Scientist: This site on a SnoaL-like domain-containing protein mixes charged and hydrophobic side chains across helix, strand and loop. How does a nanobody cover the greasy parts without stripping water from polar groups and leaving them unpaired?

The target sequence is: MAEHNKIILEKANAAVTAGDYEAFLSFCTENTRWVFVGDRILQGKDAVREYMSVTYLEPPKFRVEHFIAEGDFVTAIGSISMKDADGEMKAYAYCDVWRFQEGKMAELKAFVIEVDAMS

The starting nanobody is: QWQLVESGGGLVQAGGSLRLSCTASGFTFSKYLMAWYRQTAGNEREWVAFIRNDGYILYAKSVKGRFTISRDNAKNTVYLQMNSLKPEDTAVYYCATRKAGSILKPKIHWGQGTPVTVSS

Predicted starting complex, target first:
């Protein structure tokens, strides 16, 4: 169960890295709910689709440092780098807590902090 | 000094068409994402469509196939062609611009809105 959900998250992340955001959304429940702690809430696939389209000017580069799986939850800790609107590479540290429902990503609680990129 | 001014709203019969325009000033228009949002009474604003400065376009599911967003960078203007209008499209329509490429919420700059009423 927990190991299966970890594999699903890895496949979903690979879809984002490939720029196939519809494939990523196929791993989410229809009413998926994303909470960016301290920032905003995205409710449903349409909100997530809009978010990814305005945020990811190019596919982001993920590096997962740790996966922690227990029950219906998978937590991923790592870093993201991506190009901003000015063409500069930006780096973020993240902790994503995913709750799975019947093998689909139902909820995200994300803790995301912008960090300095190495020159 | 950022200014977004919408026009083209009004009253139209169901099945009809309207074309909204939004003229921008105070920033380098060609470098920003432009978007349309709409708001019905008692609800939060919802996105309708956006167009990135590189030409990428996305529509909300409820309007895909009926609405067309476009931009003219020479005129600092974004358009929303609304066809096959339904009563549920009745809303105040807002032009917006925002920075793309940020995981954390960017500041959104809003126009004053243009009302659209679709009668049955």
């Amino acid at each position: 169960m927990a190991e299966h959900n970890k594999i699903i998250l890895e496949k979903a992340n690979a879809a984002v890295t490939a720029g196939d955001y519809e494939a990523f959304l196929s791993f989410c429940t229809e009413n998926t709910r994303w909470v960016f702690v301290g920032d905003r809430i995205l409710q449903g696939k349409d909100a997530v689709r809009e978010y990814m389209s305005v945020t990811y000017l190019e596919p982001p580069k993920f590096r997962v440092e740790h996966f922690i799986a227990e029950g219906d939850f998978v937590t991923a800790i790592g870093s993201i780098s991506m190009k901003d609107a000015d063409g500069e590479m930006k780096a973020y540290a993240y902790c994503d807590v995913w709750r799975f429902q019947e093998g689909k990503m139902a909820e995200l609680k994300a803790f995301v902090i912008e960090v300095d990129a190495m020159s | 000094q950022w200014q977004l001014v919408e026009s083209g709203g009004g009253l139209v019969q169901a099945g009809g068409s309207l074309r909204l325009s939004c003229t921008a000033s105070g920033f380098t228009f060609s470098k920003y994402l432009m978007a349309w949002y709409r708001q019905t009474a008692g609800n939060e604003r919802e996105w309708v469509a956006f167009i990135r400065n590189d030409g990428y376009i996305l529509y909300a599911k409820s309007v895909k196939g009926r609405f067309t967003i476009s931009r003219d960078n020479a005129k600092n203007t974004v358009y929303l062609q609304m066809n096959s209008l339904k009563p549920e499209d009745t809303a105040v329509y807002y032009c917006a611009t925002r920075k793309a490429g940020s995981i954390l919420k960017p500041k959104i700059h809003w126009g004053q809105g243009t009302p659209v009423t679709v009668s049955s």

Colleague: We can follow that step by step, comparing each variant with the best design so far, the parent sequence. Every structure and binding outcome here is computed, and nothing is measured. Numbering runs sequentially along each chain and follows no antibody scheme. The starting nanobody has no reliable placement on the target.

Scientist: What happens with F50→L, in the binder's CDR2?

Colleague: Predicted affinity rises, and the change is kept. The nanobody now takes a definite position, with its L50 against target E50. A smaller hydrophobic side chain may fit this helix more easily than a ring, though there are no trustworthy phenylalanine contacts to compare.

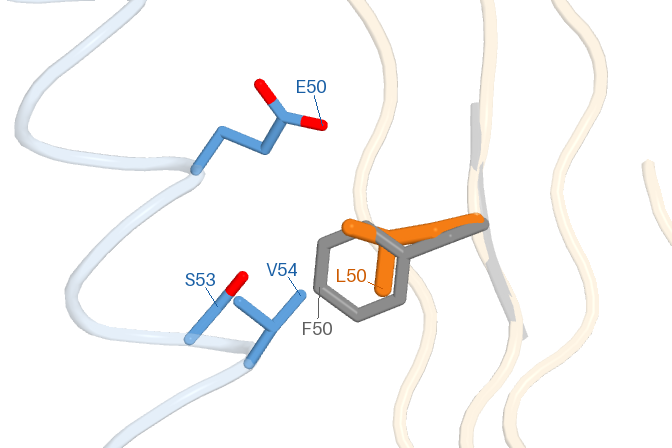
F50→L is shown with target E50, S53 and V54, with the old side chain gray, the new one orange and target residues blue. In every panel, a dashed line is a polar contact in that particular model; the text goes by what most predictions agree on, which may be fewer bonds.

Scientist: And R52→Q, in the same loop?

Colleague: Predicted binding is much weaker, so arginine stays. Binder R52 hydrogen-bonds to the backbone of target S53 and rests on target L57, whereas the variant has no dependable pose. Glutamine can donate hydrogen bonds too, but it is shorter and neutral, so arginine's reach or charged tip probably matters.

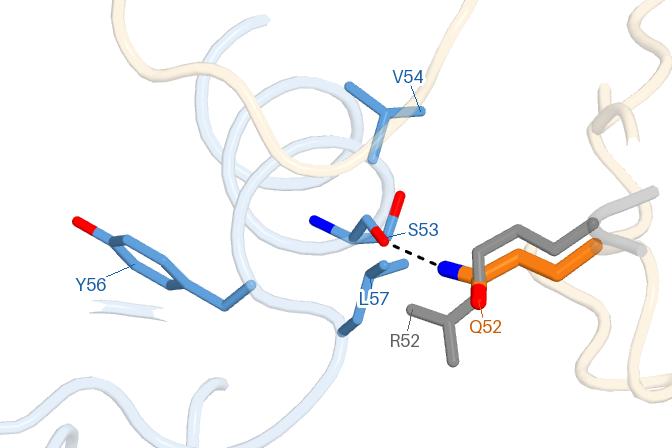
R52→Q is shown with target S53, V54, Y56 and L57.

Scientist: What does L58→Y do, further along CDR2?

Colleague: It is expected to help, and it joins the parent sequence. The leucine lies against target R49, while the tyrosine lies against target S53. Other binder residues gain contacts as well: Y37 with target E50, W47 with target R49, and L50 with target V54. The ring may seat this whole face of the nanobody more closely along the helix.

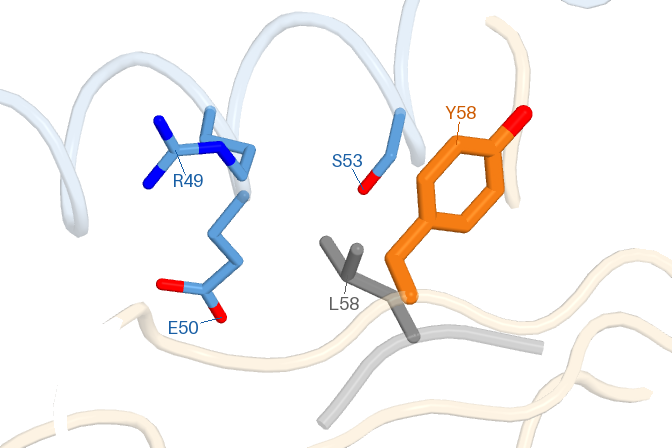
L58→Y appears with target R49, E50 and S53.

Scientist: Suppose we alter CDR2 and CDR3 together, with L50→Y + R98→K + A100→S.

Colleague: Predicted affinity falls sharply, and all three are dropped. In the parent sequence, binder L50 touches target E50 and V54, binder R98 touches target V54 while sitting near the like charge of target R40, and binder A100 touches target L57. The variant cannot be placed reliably. A ring at 50 could crowd the helix, or a hydroxyl at 100 could suit its leucine neighbor poorly, but this step cannot separate the causes.

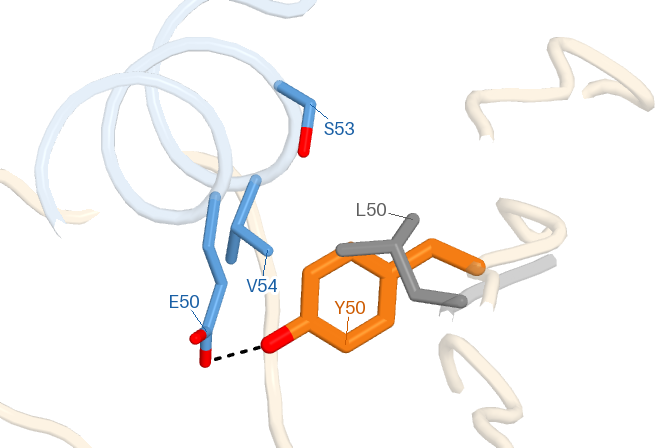
L50→Y is shown with target E50, S53 and V54.

Scientist: How about K105→H in CDR3?

Colleague: That design is predicted to bind better and becomes the parent sequence. The lysine makes a backbone hydrogen bond to target D39 and leans on target R40. Histidine keeps the backbone bond, and also hydrogen-bonds to and packs against that same aspartate. This may outweigh the contacts lost between binder L50 and target E50, and between binder I103 and target V112.

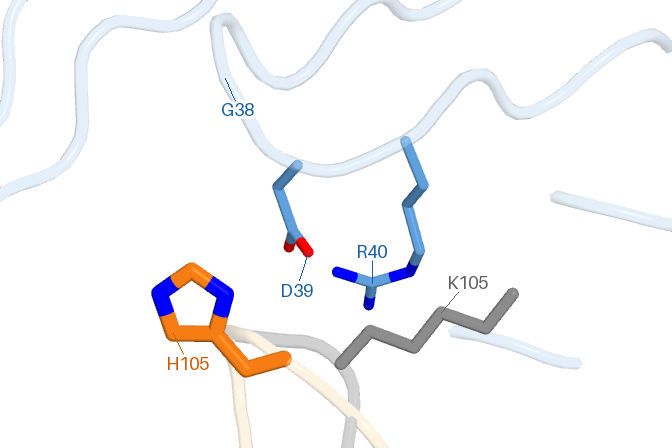
K105→H appears with target G38, D39 and R40.

Scientist: What if Y58→L restores the original CDR2 residue there?

Colleague: Predicted binding is weaker, so tyrosine remains. Leucine moves from target S53 back to R49, and the contacts that binder Y37, W47 and L50 gained with tyrosine disappear. Others form, including a salt bridge from binder R98 to target E50, but apparently do not compensate. The reversal supports the idea that tyrosine helps position its neighbors.

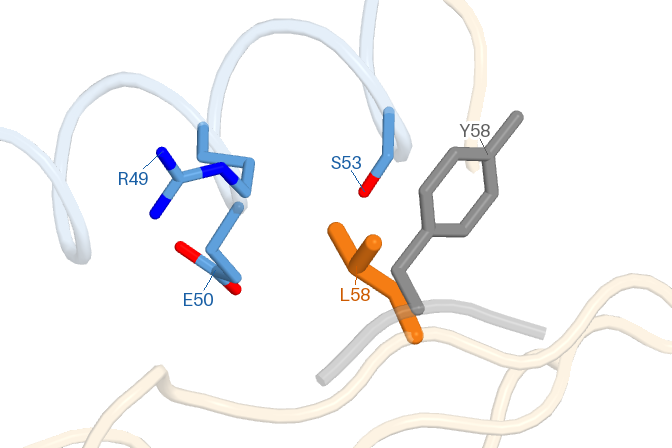
Y58→L is shown with target R49, E50 and S53.

Scientist: Back in CDR3, what comes of A100→V?

Colleague: It is expected to hurt a great deal, and alanine is retained. Alanine touches target L57, while valine touches target V54 and A85 as well, and binder L50 shifts from target V54 to S53. These contacts do not explain such a large loss. Perhaps a branched side chain strains the loop in a tight space.

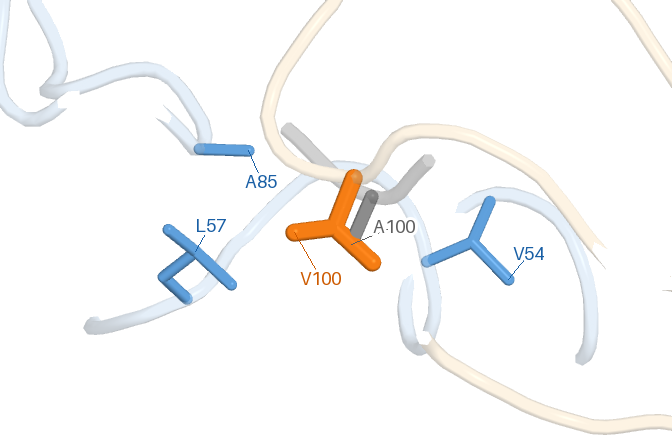
A100→V appears with target V54, L57 and A85.

Scientist: And exchanging a charge for a ring with R98→F?

Colleague: Predicted affinity falls, so the parent sequence stands. Both side chains meet target V54, and the differences lie further along CDR3. Binder H105 loses a hydrogen bond to target D39, and binder P106 leaves target R40, although binder S102 gains a backbone bond to target T55. The ring may shift the loop unfavorably, and it cannot pair with the charge of nearby target E50.

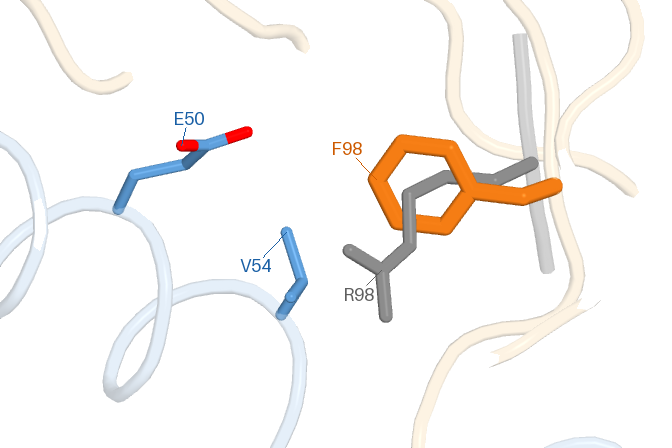
R98→F is shown with target E50 and V54.

Scientist: What does I103→Q do in the middle of CDR3?

Colleague: The variant is predicted to bind worse and is set aside. Isoleucine nestles against target I80, M82 and Y92, with a backbone hydrogen bond to target R40. Glutamine keeps that bond, adds bonds to target Y51 and Y92, and trades target I80 for V112. Binder H105 again loses a bond to target D39. Burying an amide among largely hydrophobic residues probably costs more than the new bonds repay.

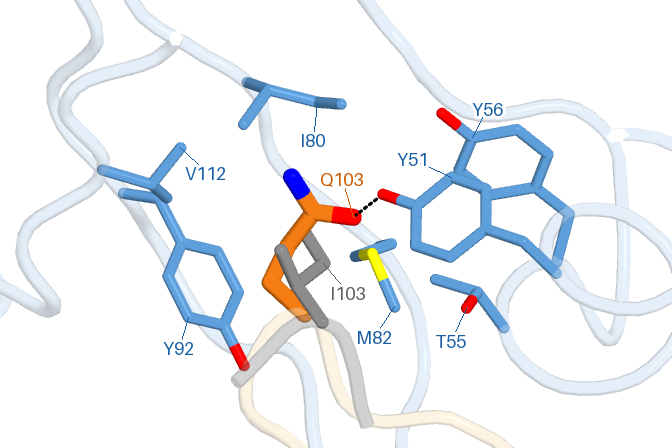
I103→Q appears with target residues including Y51, I80, M82, Y92 and V112.

Scientist: Take L33→D + I103→S + L104→S, spanning CDR1 and CDR3.

Colleague: Predicted binding is far weaker, and none of them is kept. Binder L33 had covered target V54, binder I103 had met target I80, M82 and Y92, and binder L104 had met target Y92 and V112. With small polar or charged replacements, no convincing complex emerges. Lost hydrophobic contact is the likely cause, though each position's share is unknown.

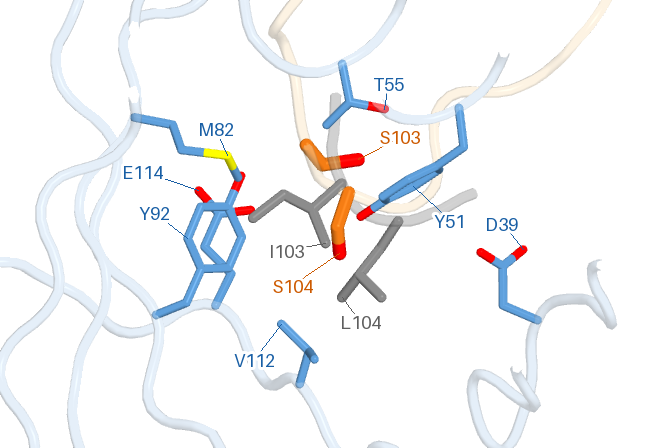
I103→S + L104→S is shown with target residues including Y51, M82, Y92 and V112.

Scientist: What about R98→K + K99→E + H105→K, all in CDR3?

Colleague: Predicted affinity rises, and all three are carried forward. Binder K98 keeps arginine's contact with target V54 and adds a salt bridge to target E50. Binder E99 only grazes target V54, giving up lysine's salt bridge to target D86. Binder K105 retains the backbone bond to target D39 but exchanges histidine's other contacts there for packing on target R40.

Elsewhere, binder A100 reaches target V54, binder S102 makes a backbone bond to target T55, and binder I103 regains target V112, while binder L50 and P106 lose contacts. The loop may be better seated overall, but no single change can take the credit. A salt bridge from position 98 to target E50 also appears in variants predicted to bind worse, so it is not enough alone.

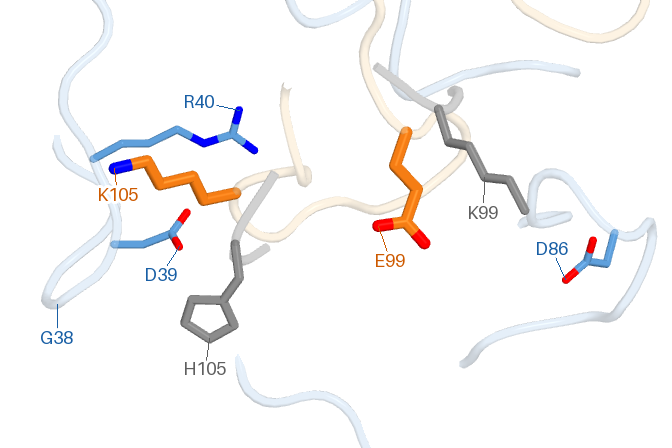
H105→K + K99→E appears with target G38, D39, R40 and D86.

Scientist: In that same loop, how does E99→D + A100→V + L104→E fare?

Colleague: It is predicted to bind much worse and is discarded. In the parent sequence, binder A100 sits against target V54 and L57, binder E99 hardly makes contact, and binder L104 brushes target D39, R40, Y92 and V112. The variant's position is uncertain. Valine is a suspect, given its earlier result alone, and a glutamate near target D39 might add repulsion.

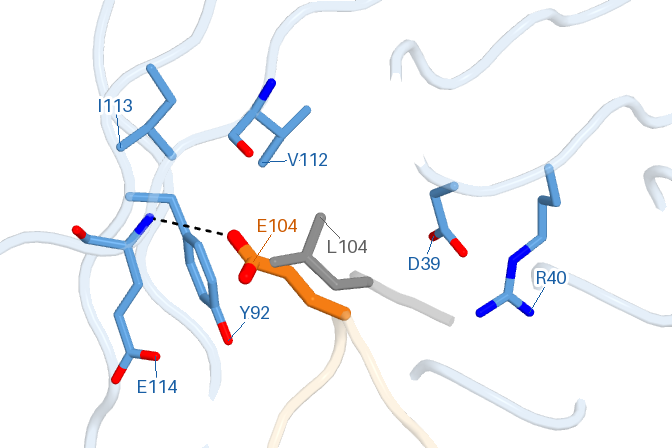
L104→E is shown with target residues including D39, R40, Y92, V112 and E114.

Scientist: What would a larger hydrophobic side chain do, as in I103→W?

Colleague: Predicted affinity falls steeply, and isoleucine stays. By now it contacts target F36, I80, M82, Y92 and V112, with backbone bonds to target R40 and Y92. Tryptophan reaches most of those side chains but loses target I80 and both bonds. The backbone bonds from binder S102 to target T55 and binder K105 to target D39 also go. The bulky ring seems to push the loop out of alignment, and a new salt bridge between binder K61 and target E30 does not rescue it.

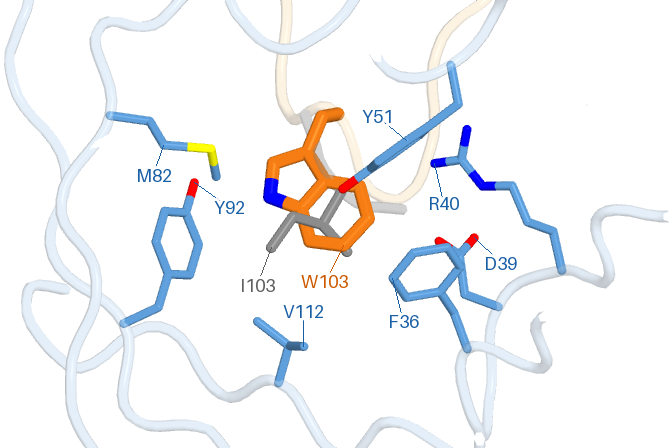
I103→W is shown with the old binder laid onto the new pose, among target F36, D39, R40, Y51, M82, Y92 and V112.

Scientist: And Y59→F in CDR2?

Colleague: Predicted binding is essentially unchanged, and the parent sequence keeps tyrosine. Either ring only skims target R49, so the hydroxyl appears to contribute little at the interface.

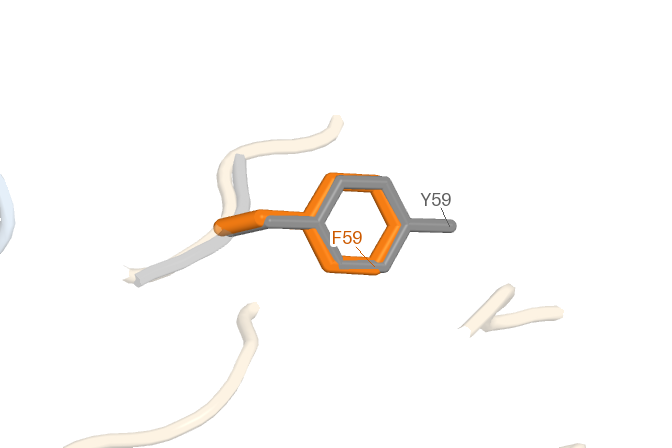
Y59→F is shown with no target residue close enough to be drawn.

Scientist: What happens with G101→I in CDR3?

Colleague: That is expected to hurt badly, so glycine remains. Binder G101 and target V54 share a hydrogen bond between their backbones, and with isoleucine the nanobody has no settled placement. Glycine permits close approaches and backbone angles that other residues resist, and either could matter here.

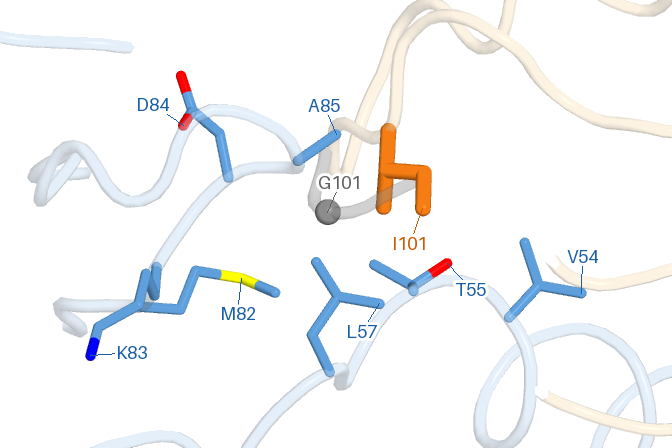
G101→I appears with target residues including V54, T55, L57, M82 and A85.

Scientist: Next door, what does S102→T do?

Colleague: Predicted binding is stronger, and threonine enters the parent sequence. Both residues make a backbone hydrogen bond to target T55, so the contacts do not explain the gain. Threonine's branching might steady the loop in a useful shape.

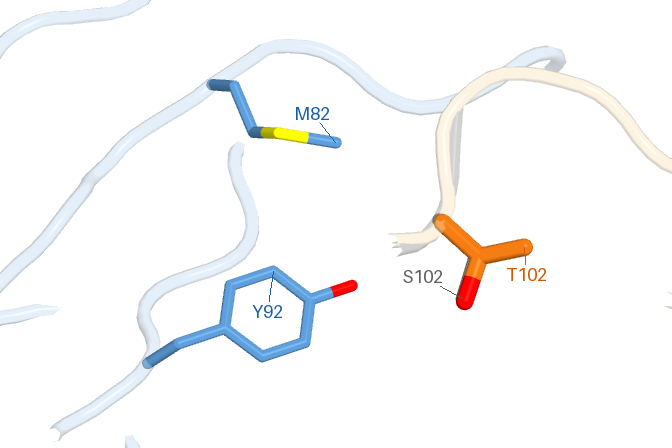
S102→T is shown with target M82 and Y92.

Scientist: How about E99→F, earlier in CDR3?

Colleague: Predicted affinity falls a long way, and glutamate stays. Binder E99 has only a glancing contact with target V54, yet the variant yields no credible pose. Direct contact cannot readily account for that. A large hydrophobic ring may favor a different loop shape from the one that lysine and glutamate allow.

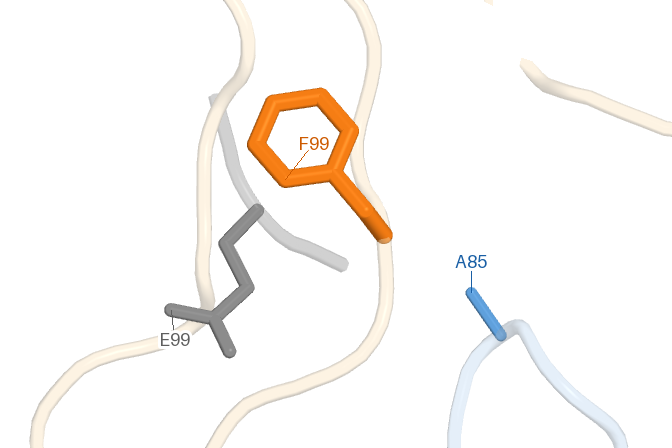
E99→F appears with target A85.

Scientist: And removing a methyl group with A100→G?

Colleague: The design is predicted to bind far worse, so alanine is kept. Its methyl rests on target V54 and L57, and without it the complex is no longer well defined. Glycine may both leave a gap and loosen the loop. Together with the valine result, this suggests a narrow size preference.

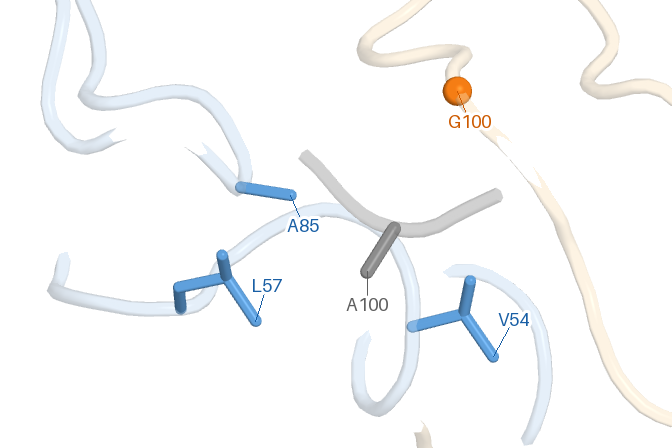
A100→G is shown with the variant laid onto the earlier design's pose, beside target V54, L57 and A85.

Scientist: What about a flexible side chain at the next position, G101→M?

Colleague: Predicted binding is much weaker, and the change is rejected. The parent sequence has glycine's backbone bond to target V54, while this variant cannot be positioned with confidence. Unbranched methionine fares like isoleucine, which suggests that the difficulty is bulk or backbone geometry, beyond branching alone.

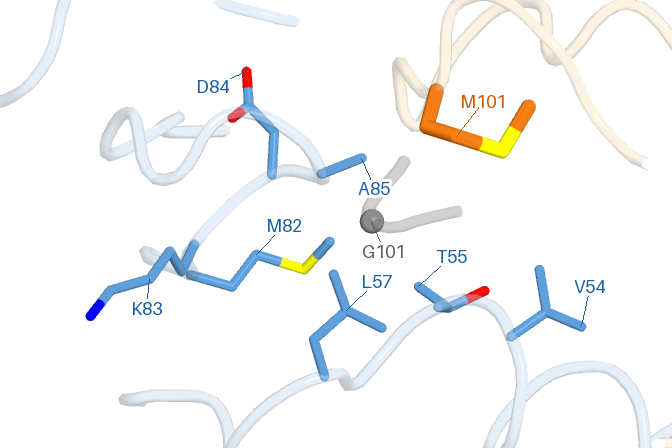
G101→M is shown with the variant laid onto the earlier design's pose, near target residues including V54, T55, L57, M82 and A85.

Scientist: Which design comes out best overall?

Colleague: The one carrying F50→L + L58→Y + R98→K + K99→E + S102→T, with position 105 back at its original lysine. It is predicted to bind far better than the start, and its interface is modelled with confidence.

Its sequence is: QWQLVESGGGLVQAGGSLRLSCTASGFTFSKYLMAWYRQTAGNEREWVALIRNDGYIYYAKSVKGRFTISRDNAKNTVYLQMNSLKPEDTAVYYCATKEAGTILKPKIHWGQGTPVTVSS

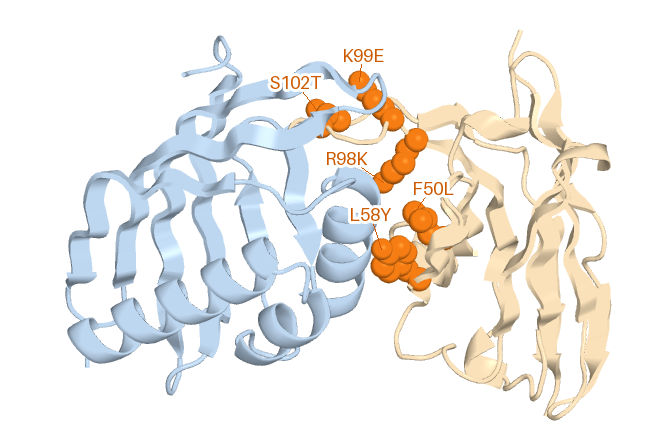
The whole final complex is shown with the target pale blue, the binder pale orange and the side chains that differ from the start as orange spheres.

Scientist: So what does this target want from a binder?

Colleague: The predictions favor a CDR3 that combines backbone hydrogen bonds with closely sized side chains. That means alanine at binder position 100 against target V54 and L57, glycine at 101, and threonine at 102 beside target T55. Isoleucine at 103 fits the cluster of target F36, I80, M82, Y92 and V112, with binder L104 alongside. Lysine and histidine at 105 both preserve the backbone bond to target D39.

Along the helix, they favor binder R52 bonding to the backbone of target S53, Y56 and L57, binder Y58 on target S53, and binder K98 paired with target E50. Binder L33 covers target V54, and the framework's Y37, W47, A60 and K61 meet the stretch holding target D46, R49 and E50. Leucine is preferred to phenylalanine at binder position 50, even though it is not among the final contacts.

The changes to avoid in the binder are glutamine at 52, phenylalanine at 98 or 99, growing or shrinking the alanine at 100, bulk at 101, and a polar or oversized residue at 103. Extra contacts alone do not reliably raise predicted affinity here, especially when the loop's backbone bonds are lost in exchange.